# Designing an antibody against a nucleoside diphosphate kinase regulator

The target is the nucleoside diphosphate kinase regulator from Burkholderiales: MNFSSSSSSSTLAAAPQPVRERTLTQLDHARLSRLLDSQDDPGEVLSEMLDMSEVVDPREIAADIVTMNSRVLLADAGGARPQELTLCYPEQAQASQGKVSVLSPVGASLLGAQVGRTVQWTPPGGAARQALVQALLYQPEAAGDFLR

The starting antibody Fv, numbered sequentially along each chain, is: VH: EVQLQESGPSLVKPSQTLSLTCSVTGDFRSSRKWSWIRKFPGNKLEYMGYISRLGVARYHPSLKSRISITRDTSKNQYYLQLNSVTTEDTATYYCARSGLDYWGQGTSVTVSS VL: DIVLTQSPATLSVTPGDSVSLSCRASQSVGDFLHWYQQKSHESPRLLIKYATELASGIPSRFSGSGSGTDFTLSINSVETEDFGMYFCQQSFGRIRTFGGGTKLEIK

The predicted pose of the binder on its target:
């Protein structure tokens, strides 16, 4: 029996959730489209997500989907303690408070992701990283905040 | 400065394919989307669809069965094909940037036998 | 589709008058509503973006208001160069749509 291979769950992490399987609210899609129109070089990941994702009414989005202003708990594949992040628009970003911009690599990777799925991003100048979306601690839509 | 220029035939026969070109200068950003819009006689505007520089296209549902928007990124050109045209497709055709803040001058197309 | 209904269809005024043009959406579009001017033989020109933001180079006599379903374009003291067609356009839905237009003409 090869316990180390099966106990080495870090070597068999699930594939990152593809962009085409993401879900956005109509309001987030409209606002992010406005944001991308204002950027000189916003990157291809977020642009592709806006083109490929399913778009639903905010009142119909599943409570386990990361939306703008959601607070999430990420579990790094490296075994570090789970990290709490809030996904936000760039002007609200504050790294010291865990508020990450949707334009950042990690922020873009979170948008539209489902709890239980893996996300992947590449920090500037760094190697690709993966994390499990362990929990969604706050979703505006689930809390009835449809215009936030 | 962003500039857009439409080109193509001014007269197309019914049942043929209308083919138009939008040439763009001054904007090469990969996140940009380029739209086609037409204005019918009587001043009614219809958004036809868009294509991103990445090649993802979306179309007005009423046109989906006969419209194609494509691109050549090396020329920064965007193309409209509209199949099986009828006299109802007579219009001035415009290309525009995704925010509809920059428009071409428009090209008038008549569909007539 | 999100239907935009503009009223009136035609508005006849004398230069110097102040006017308001209406656009009503069939469902809420938030502030994702834009206004365009089109003069004869010209391409549409963006006037107001996102309901209230004056576009670059547009005179301050133009202003926009509203949110949700009801929107207004106001022109304070109409000038002779302002006559032409005015369209609203929404960018909230997956496919953009235009209103039917209001013709502003000299009385």
């Amino acid at each position: 029996m090869n316990f180390s291979s099966s106990s080495s769950s870090s070597t068999l992490a699930a594939a990152p959730q593809p962009v085409r399987e993401r879900t956005l609210t109509q309001l987030d899609h409209a606002r992010l489209s406005r944001l991308l129109d204002s950027q000189d070089d916003p990157g291809e990941v977020l642009s592709e997500m806006l083109d490929m994702s399913e778009v639903v009414d905010p009142r119909e989005i599943a409570a386990d989907i990361v939306t703008m202003n959601s607070r999430v708990l990420l579990a790094d594949a490296g075994g570090a303690r789970p990290q709490e992040l809030t996904l936000c628009y760039p002007e609200q970003a504050q790294a010291s408070q865990g508020k990450v911009s949707v334009l950042s690599p990690v922020g873009a990777s979170l948008l539209g992701a489902q709890v239980g799925r893996t996300v992947q991003w590449t920090p500037p100048g760094g190697a690709a990283r993966q994390a499990l979306v362990q929990a969604l601690l706050y979703q505006p839509e689930a809390a009835g905040d449809f215009l936030r | 400065e962003v500039q857009l220029q439409e080109s193509g035939p001014s007269l197309v026969k019914p049942s043929q394919t209308l083919s138009l070109t939008c040439s763009v200068t001054g904007d090469f950003r990969s996140s940009r989307k380029w739209s086609w819009i037409r204005k019918f006689p009587g001043n009614k505007l219809e958004y036809m669809g868009y294509i991103s520089r990445l090649g993802v296209a979306r179309y007005h549902p009423s046109l989906k069965s006969r419209i194609s928007i494509t691109r050549d990124t090396s020329k920064n050109q965007y193309y409209l094909q509209l199949n099986s045209v009828t006299t109802e497709d007579t219009a001035t055709y415009y290309c525009a940037r995704s925010g509809l803040d920059y428009w071409g001058q428009g090209t008038s197309v008549t569909v007539s036998s | 589709d999100i239907v935009l209904t503009q009223s009136p269809a035609t508005l006849s005024v004398t230069p110097g008058d102040s006017v308001s043009l209406s656009c009503r959406a069939s469902q809420s579009v938030g502030d994702f509503l834009h206004w365009y001017q089109q003069k004869s033989h010209e391409s549409p020109r963006l006037l107001i973006k996102y309901a209230t933001e004056l576009a670059s180079g547009i005179p301050s006599r133009f202003s926009g208001s509203g949110s949700g379903t009801d929107f207004t374009l106001s022109i304070n003291s109409v000038e002779t160069e302002d006559f032409g067609m005015y369209f609203c356009q929404q960018s909230f839905g997956r496919i953009r749509t235009f209103g039917g237009g209001t013709k502003l003409e000299i009385k």

Every structure and outcome here comes from computation, and none from measurement.

## CDR-L2, CDR-L3 and CDR-H3

What happens when the starting design, our first reference, takes the light-chain swaps Y50L and R94E? Computed binding drops steeply, and the mutant cannot be placed reliably on the target. In the reference, light-chain Y50 lies against target R34, and light-chain R94 hydrogen-bonds to the backbone of target S53. Leucine lacks the flat ring and glutamate cannot donate that bond, so either swap could be responsible.

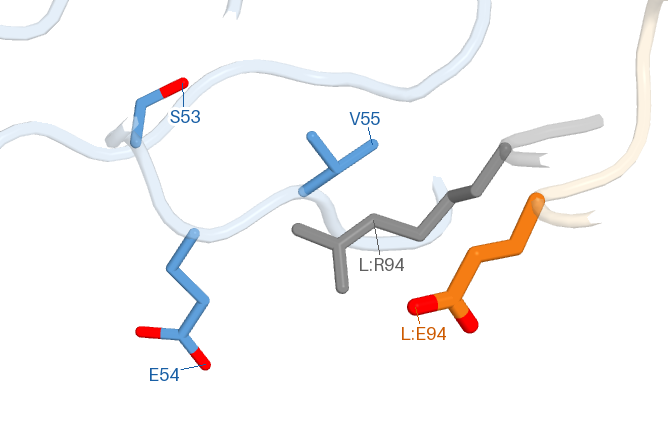
Light-chain R94E is overlaid on the earlier pose near target S53, E54 and V55, with the old side chain gray, the new one orange and the target's residues blue. The close-ups each come from a single predicted structure, whose polar contacts are dashed; the text counts only contacts that most of the models share.

How does heavy-chain G99P in CDR-H3 fare? It makes a better predicted binder and becomes the reference. Like glycine, the proline only grazes target D37. Elsewhere, heavy-chain L54 settles against target S47, while heavy-chain K33 loses its salt bridge to target D51. Proline restricts the backbone, so it may hold the loop in a useful shape.

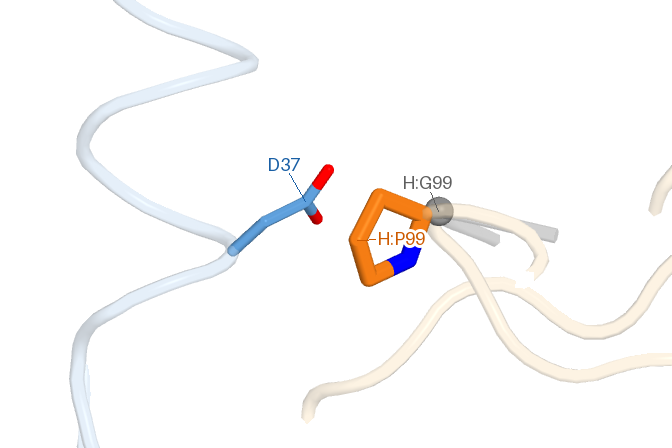
Heavy-chain G99P is shown with target D37.

Now what if heavy-chain S98N is paired with light-chain F92Y? Computed binding goes up, and both swaps are carried forward. Heavy-chain position 98 gives up what has become a faint touch on target D37. The tyrosine in CDR-L3 does what phenylalanine did, covering target Q26, L27 and A30 and keeping a backbone hydrogen bond to Q26. Heavy-chain L54 reaches target E44, and heavy-chain R32 loses a bond to the target D37 backbone. These contacts do not explain the gain or assign it to either swap.

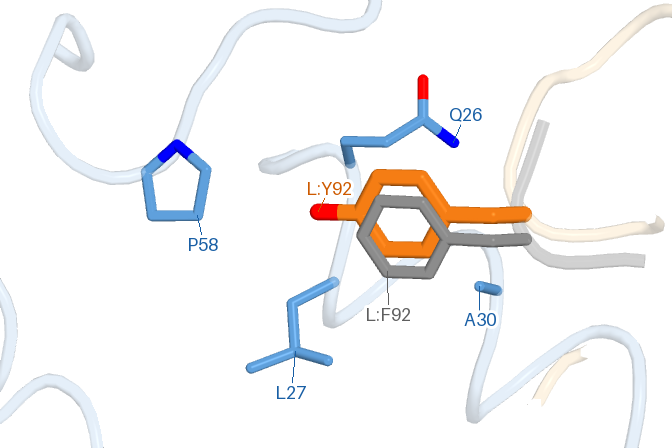
Light-chain F92Y is shown with target Q26, L27, A30 and P58.

What about two aromatic residues, light-chain E53Y and R94W? Predicted binding holds level, so the reference stays. Y53 gives up a salt bridge to target R34. W94 only brushes target H29 and V55, where arginine lay against H29 and bonded to the backbone of target L50 and S53. Heavy-chain R58 takes over those backbone bonds and heavy-chain Y50 bonds to target D51, which may offset the losses.

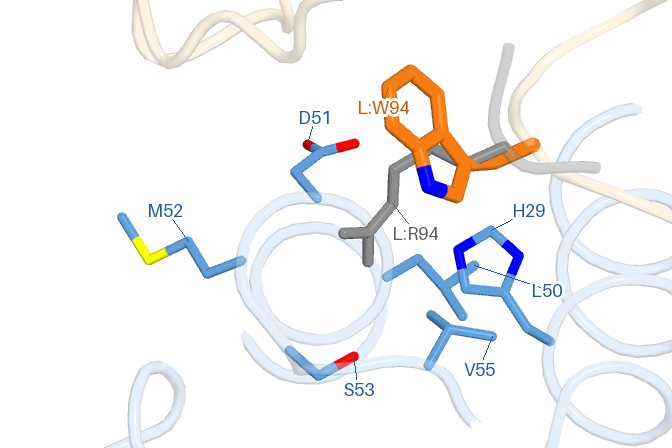
Light-chain R94W is shown with target H29, V55 and L50 through S53.

## CDR-H1 and the neighbouring loops

Does heavy-chain R29I in CDR-H1 make a difference? Computed binding is essentially unchanged, and the swap is dropped. The arginine, salt-bridged to target D40 at the start, hardly reaches it in this reference, and isoleucine makes no lasting contact. There seems to be little to lose here.

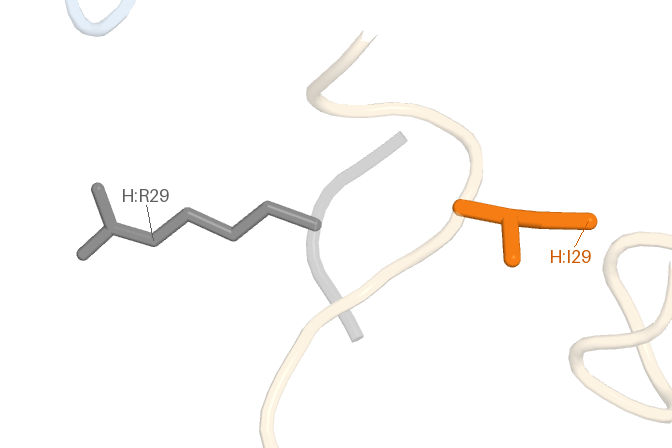
Heavy-chain R29I is shown with the old binder overlaid on the new pose and no target residue near enough to draw.

Suppose we combine heavy-chain P99L with light-chain F32P: what follows? The mutant is a far poorer predicted binder, with no trustworthy position on the target. Heavy-chain P99 only skims target D37, but light-chain F32 spreads across target A30, R31 and R34 on a helix. Proline there removes the aromatic surface and may bend CDR-L1, while leucine may loosen CDR-H3. Their effects cannot be separated.

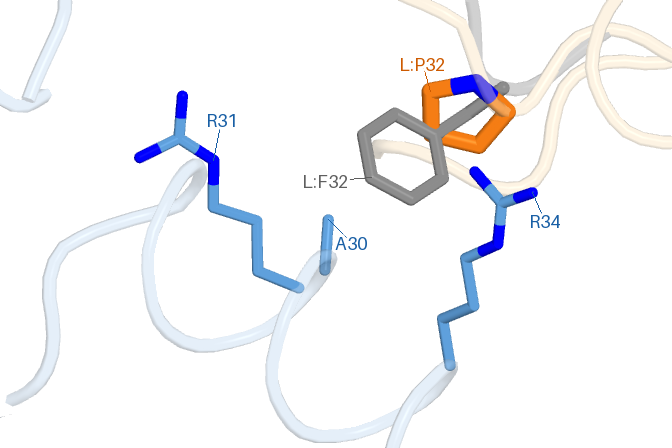
Light-chain F32P is shown with target A30, R31 and R34.

Where do heavy-chain Y50W and R58K, both in CDR-H2, take us? Computed binding goes down, and neither is kept. Tryptophan loses tyrosine's slight contact with target D51, and lysine merely brushes that residue where arginine bonded to its backbone. Heavy-chain V56 also leaves target M52, and heavy-chain L54 leaves target E44. Lysine preserves the charge, but the pair appears to fit this helix less closely.

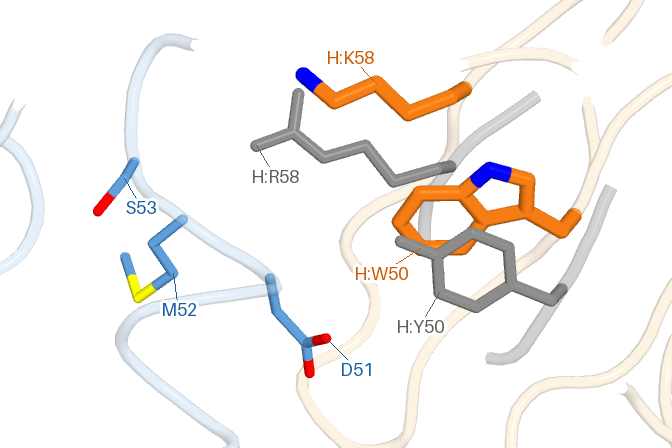
Heavy-chain R58K and Y50W are shown with target D51, M52 and S53.

And heavy-chain S31R, back in CDR-H1? Predicted binding is much the same, and serine stays. Both residues hydrogen-bond to the backbone of target D40, but only serine rests against target P42. Although this target loop is acidic, the added positive charge forms no salt bridge, which may be why it brings nothing.

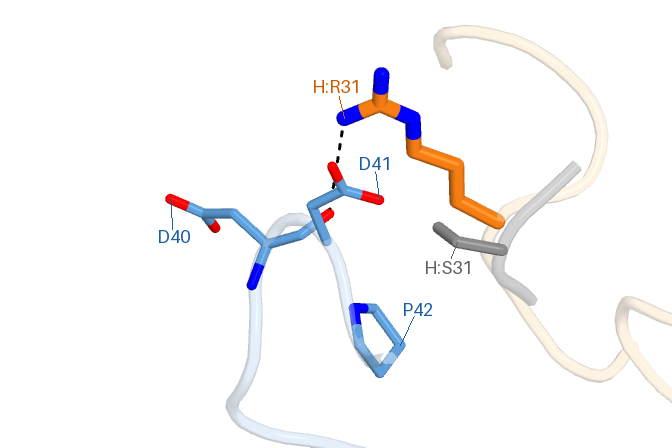
Heavy-chain S31R is shown with target D40, D41 and P42.

What does light-chain S91L do in CDR-L3? It leaves computed binding about where it was and is set aside. Serine and leucine alike come only just within reach of target A30, and heavy-chain L54 slips off target E48. A greasier side chain generally helps when it buries surface, and this one appears to find little to bury.

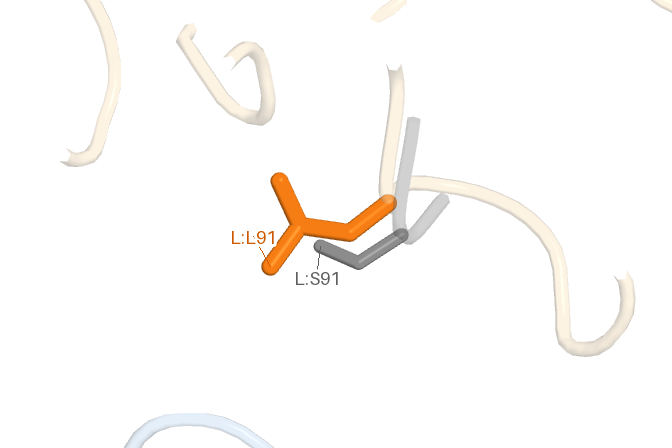
Light-chain S91L is shown with no target residue near enough to draw.

What comes of heavy-chain R53S together with light-chain F32W and S91W? Computed binding falls a long way, and no dependable complex emerges. Serine shortens a side chain that lay against target S47. The tryptophans add bulk at light-chain position 32, already fitted against target A30, R31 and R34, and at nearby position 91. Crowding is plausible, but so is a cost from losing the arginine.

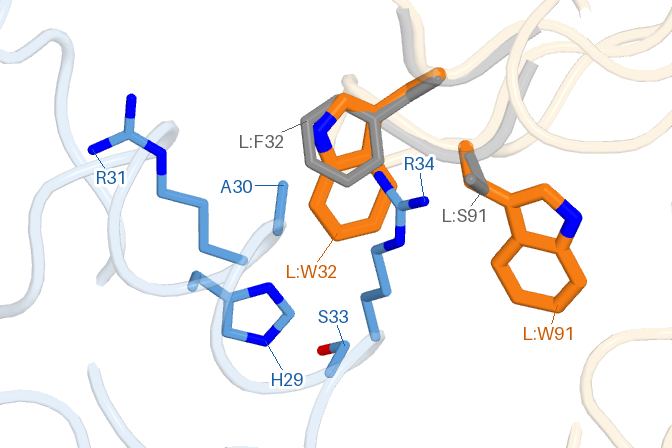
Light-chain F32W and S91W are overlaid on the earlier pose near target H29, A30, R31, S33 and R34.

How does the design respond to heavy-chain R32Q? The mutant is neither a better nor a poorer predicted binder, so arginine remains. That arginine only glances off target D37, and glutamine has no persistent partner. The charge seems to contribute little in this reference, despite the acidic residues nearby.

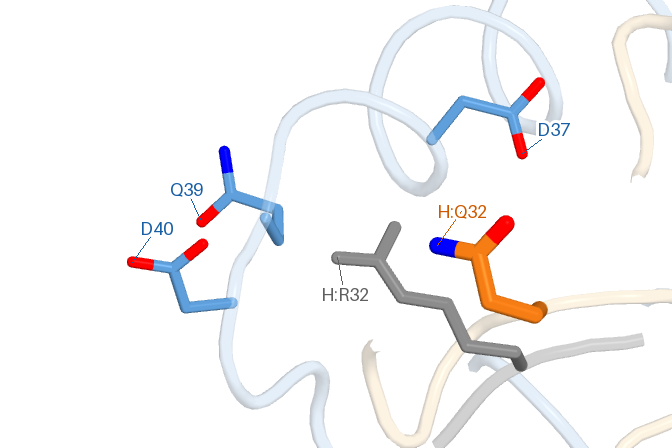
Heavy-chain R32Q is shown with target D37, Q39 and D40.

## CDR-H2 and the helix around target D51

What if heavy-chain R58F puts a ring in place of a charge? Computed binding goes up, and this mutant is the new reference. Arginine's hydrogen bond to the target D51 backbone gives way to phenylalanine lying against that residue. Heavy-chain K33 gains a salt bridge to target D37, although contacts with target H29, E44 and M52 are lost. Even an aspartate offers carbon surface, and a rigid ring may cover it at less cost than holding a flexible arginine in place.

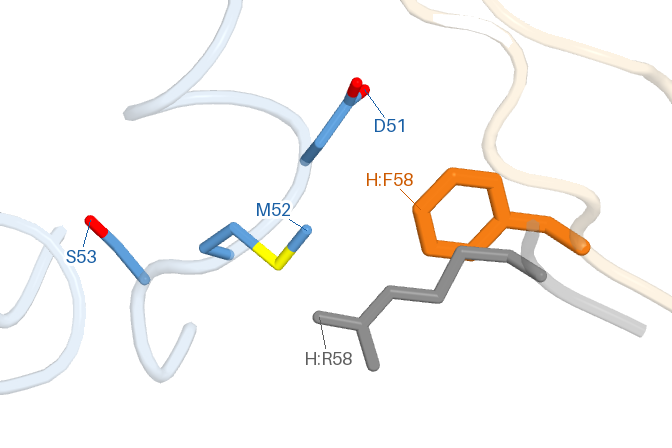
Heavy-chain R58F is shown with target D51, M52 and S53.

What do heavy-chain R53K and V56T do alongside light-chain R94F? They make a much poorer predicted binder and are discarded. Lysine loses arginine's hold on target P42 and only skirts target E44 and S47. Threonine, though shaped like valine, is more polar and no longer rests on target D51. Phenylalanine cannot make light-chain R94's bond to the target L50 backbone, and the heavy-chain K33 salt bridge disappears too. Since the earlier mutant with light-chain R94W held level, losing that arginine may not be the whole explanation.

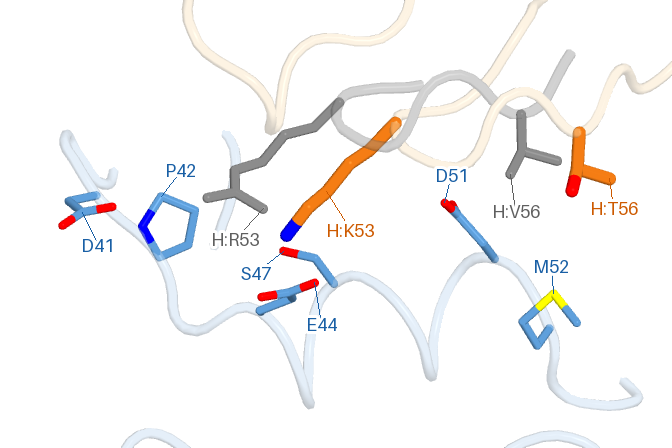
Heavy-chain R53K and V56T are shown with target D41, P42, E44, S47, D51 and M52.

## The light-chain contacts around target L27 and R34

Does it matter if light-chain D31E lengthens an acid in CDR-L1? Computed binding hardly moves, and the reference keeps aspartate. The salt bridge to target R34 fades to a passing contact with target R31 and R34. That particular bridge therefore seems dispensable.

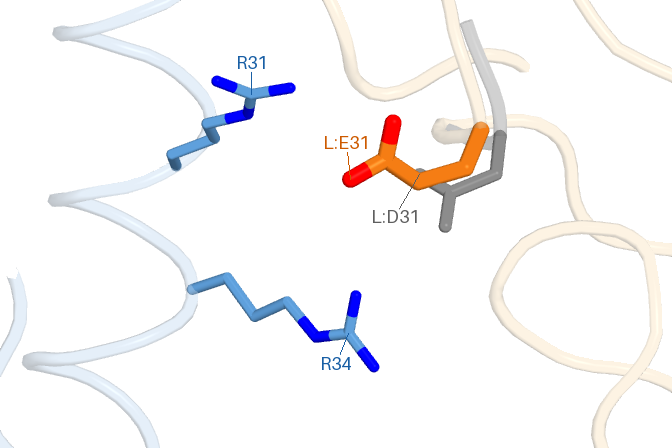
Light-chain D31E is shown with target R31 and R34.

And if light-chain D31E comes with light-chain G30V and heavy-chain K33N? This mutant is a better predicted binder, and all three swaps enter the reference. Where glycine had no stable contact, valine nestles against target L27 and L147. Glutamate now keeps the bridge to target R34. Asparagine gives up the bridge to target D37, while heavy-chain R32 bonds to that residue's backbone. Since D31E alone was neutral, the new hydrophobic contact is an attractive explanation, though valine's effect is not isolated.

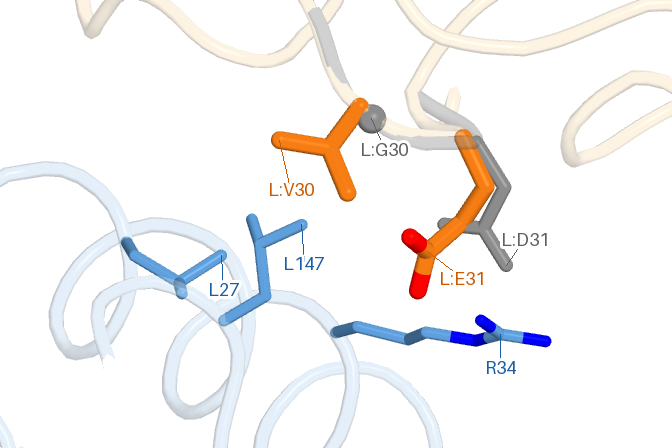
Light-chain D31E and G30V are shown with target L27, R34 and L147.

How do heavy-chain S52A and V56I fare with light-chain Y92F? Predicted binding goes down, and the reference stands. Alanine lacks the hydroxyl with which serine bonded to target D51, while isoleucine keeps valine's contacts with target D51 and M52. Light-chain F92 still covers target Q26, L27 and A30, but loses the backbone bond to Q26. CDR-H2 gains backbone bonds to target D51, yet heavy-chain F58 lifts off that residue and heavy-chain R53 leaves target P42. Small chemical changes may together have shifted the fit.

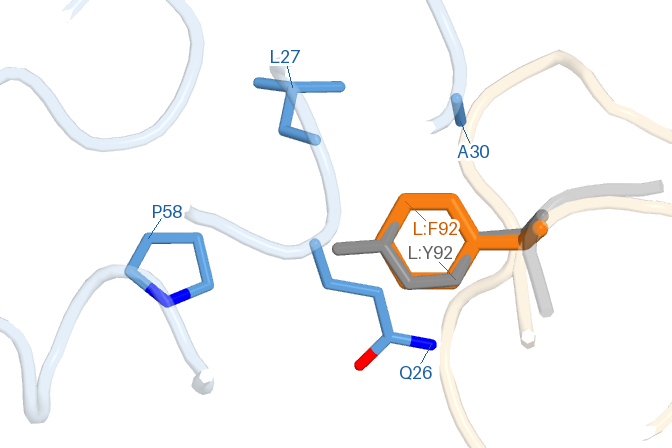
Light-chain Y92F is shown with target Q26, L27, A30 and P58.

What is the effect of heavy-chain R32M and F58M with light-chain V30G? Computed binding declines, so none is adopted. Heavy-chain M32 loses the bond to the target D37 backbone, heavy-chain M58 fails to replace the ring against target D51, and glycine leaves target L27 and L147 uncovered. New polar contacts from heavy-chain R29 and light-chain R94 do not make up the difference. This fits a role for the ring and the valine, without separating them.

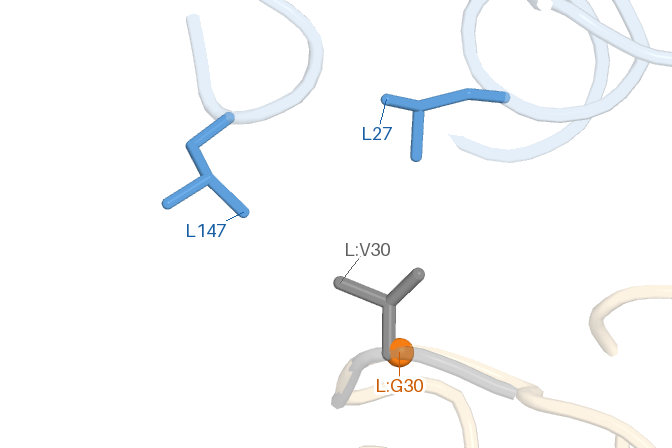
Light-chain V30G is shown with target L27 and L147.

## What the target wants

The best design carries heavy-chain K33N, R58F, S98N and G99P with light-chain G30V, D31E and F92Y. It is a far better predicted binder than the start, and its modelled interface is confident: VH: EVQLQESGPSLVKPSQTLSLTCSVTGDFRSSRNWSWIRKFPGNKLEYMGYISRLGVAFYHPSLKSRISITRDTSKNQYYLQLNSVTTEDTATYYCARNPLDYWGQGTSVTVSS VL: DIVLTQSPATLSVTPGDSVSLSCRASQSVVEFLHWYQQKSHESPRLLIKYATELASGIPSRFSGSGSGTDFTLSINSVETEDFGMYFCQQSYGRIRTFGGGTKLEIK

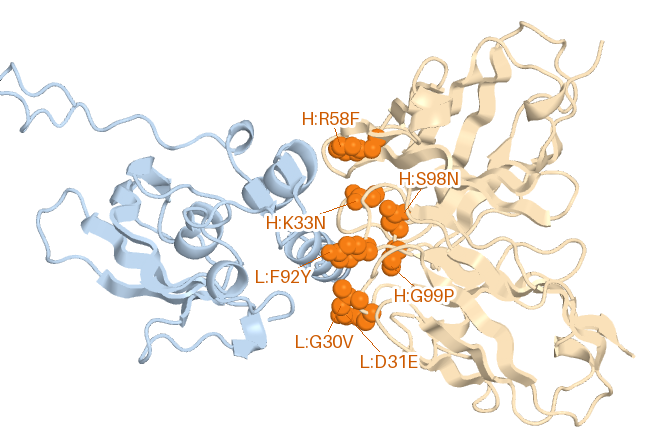
The whole final complex shows the target in pale blue, the binder in pale orange and the side chains that differ from the start as orange spheres.

Along the target helix from Q26 to R34, the predictions favor aromatic cover: light-chain Y92 over Q26, L27 and A30, light-chain F32 over A30, R31 and R34, and light-chain Y50 against R34. A small hydrophobic residue at light-chain 30 joins target L27 and L147. Acids at light-chain 31 and 53 complement target R34, though each bridge can be lost with little change.

On the helix around target D51, they favor a close-fitting CDR-H2: a hydroxyl at heavy-chain 52, arginine at 53 reaching target P42 and S47, nonpolar residues at 54 and 56, and phenylalanine at 58. Proline is favored at heavy-chain 99, beside target D37. That swap and heavy-chain R58F are the only ones shown to raise computed binding alone.

The predictions argue against disturbing several of these contacts together. The steepest losses come in mutants that replace light-chain F32, light-chain Y50 or heavy-chain R53, always alongside other swaps. Nor do they reward added charge at heavy-chain 31 or added bulk at light-chain 91. Although much of this surface is charged, close packing appears to matter more than any one salt bridge.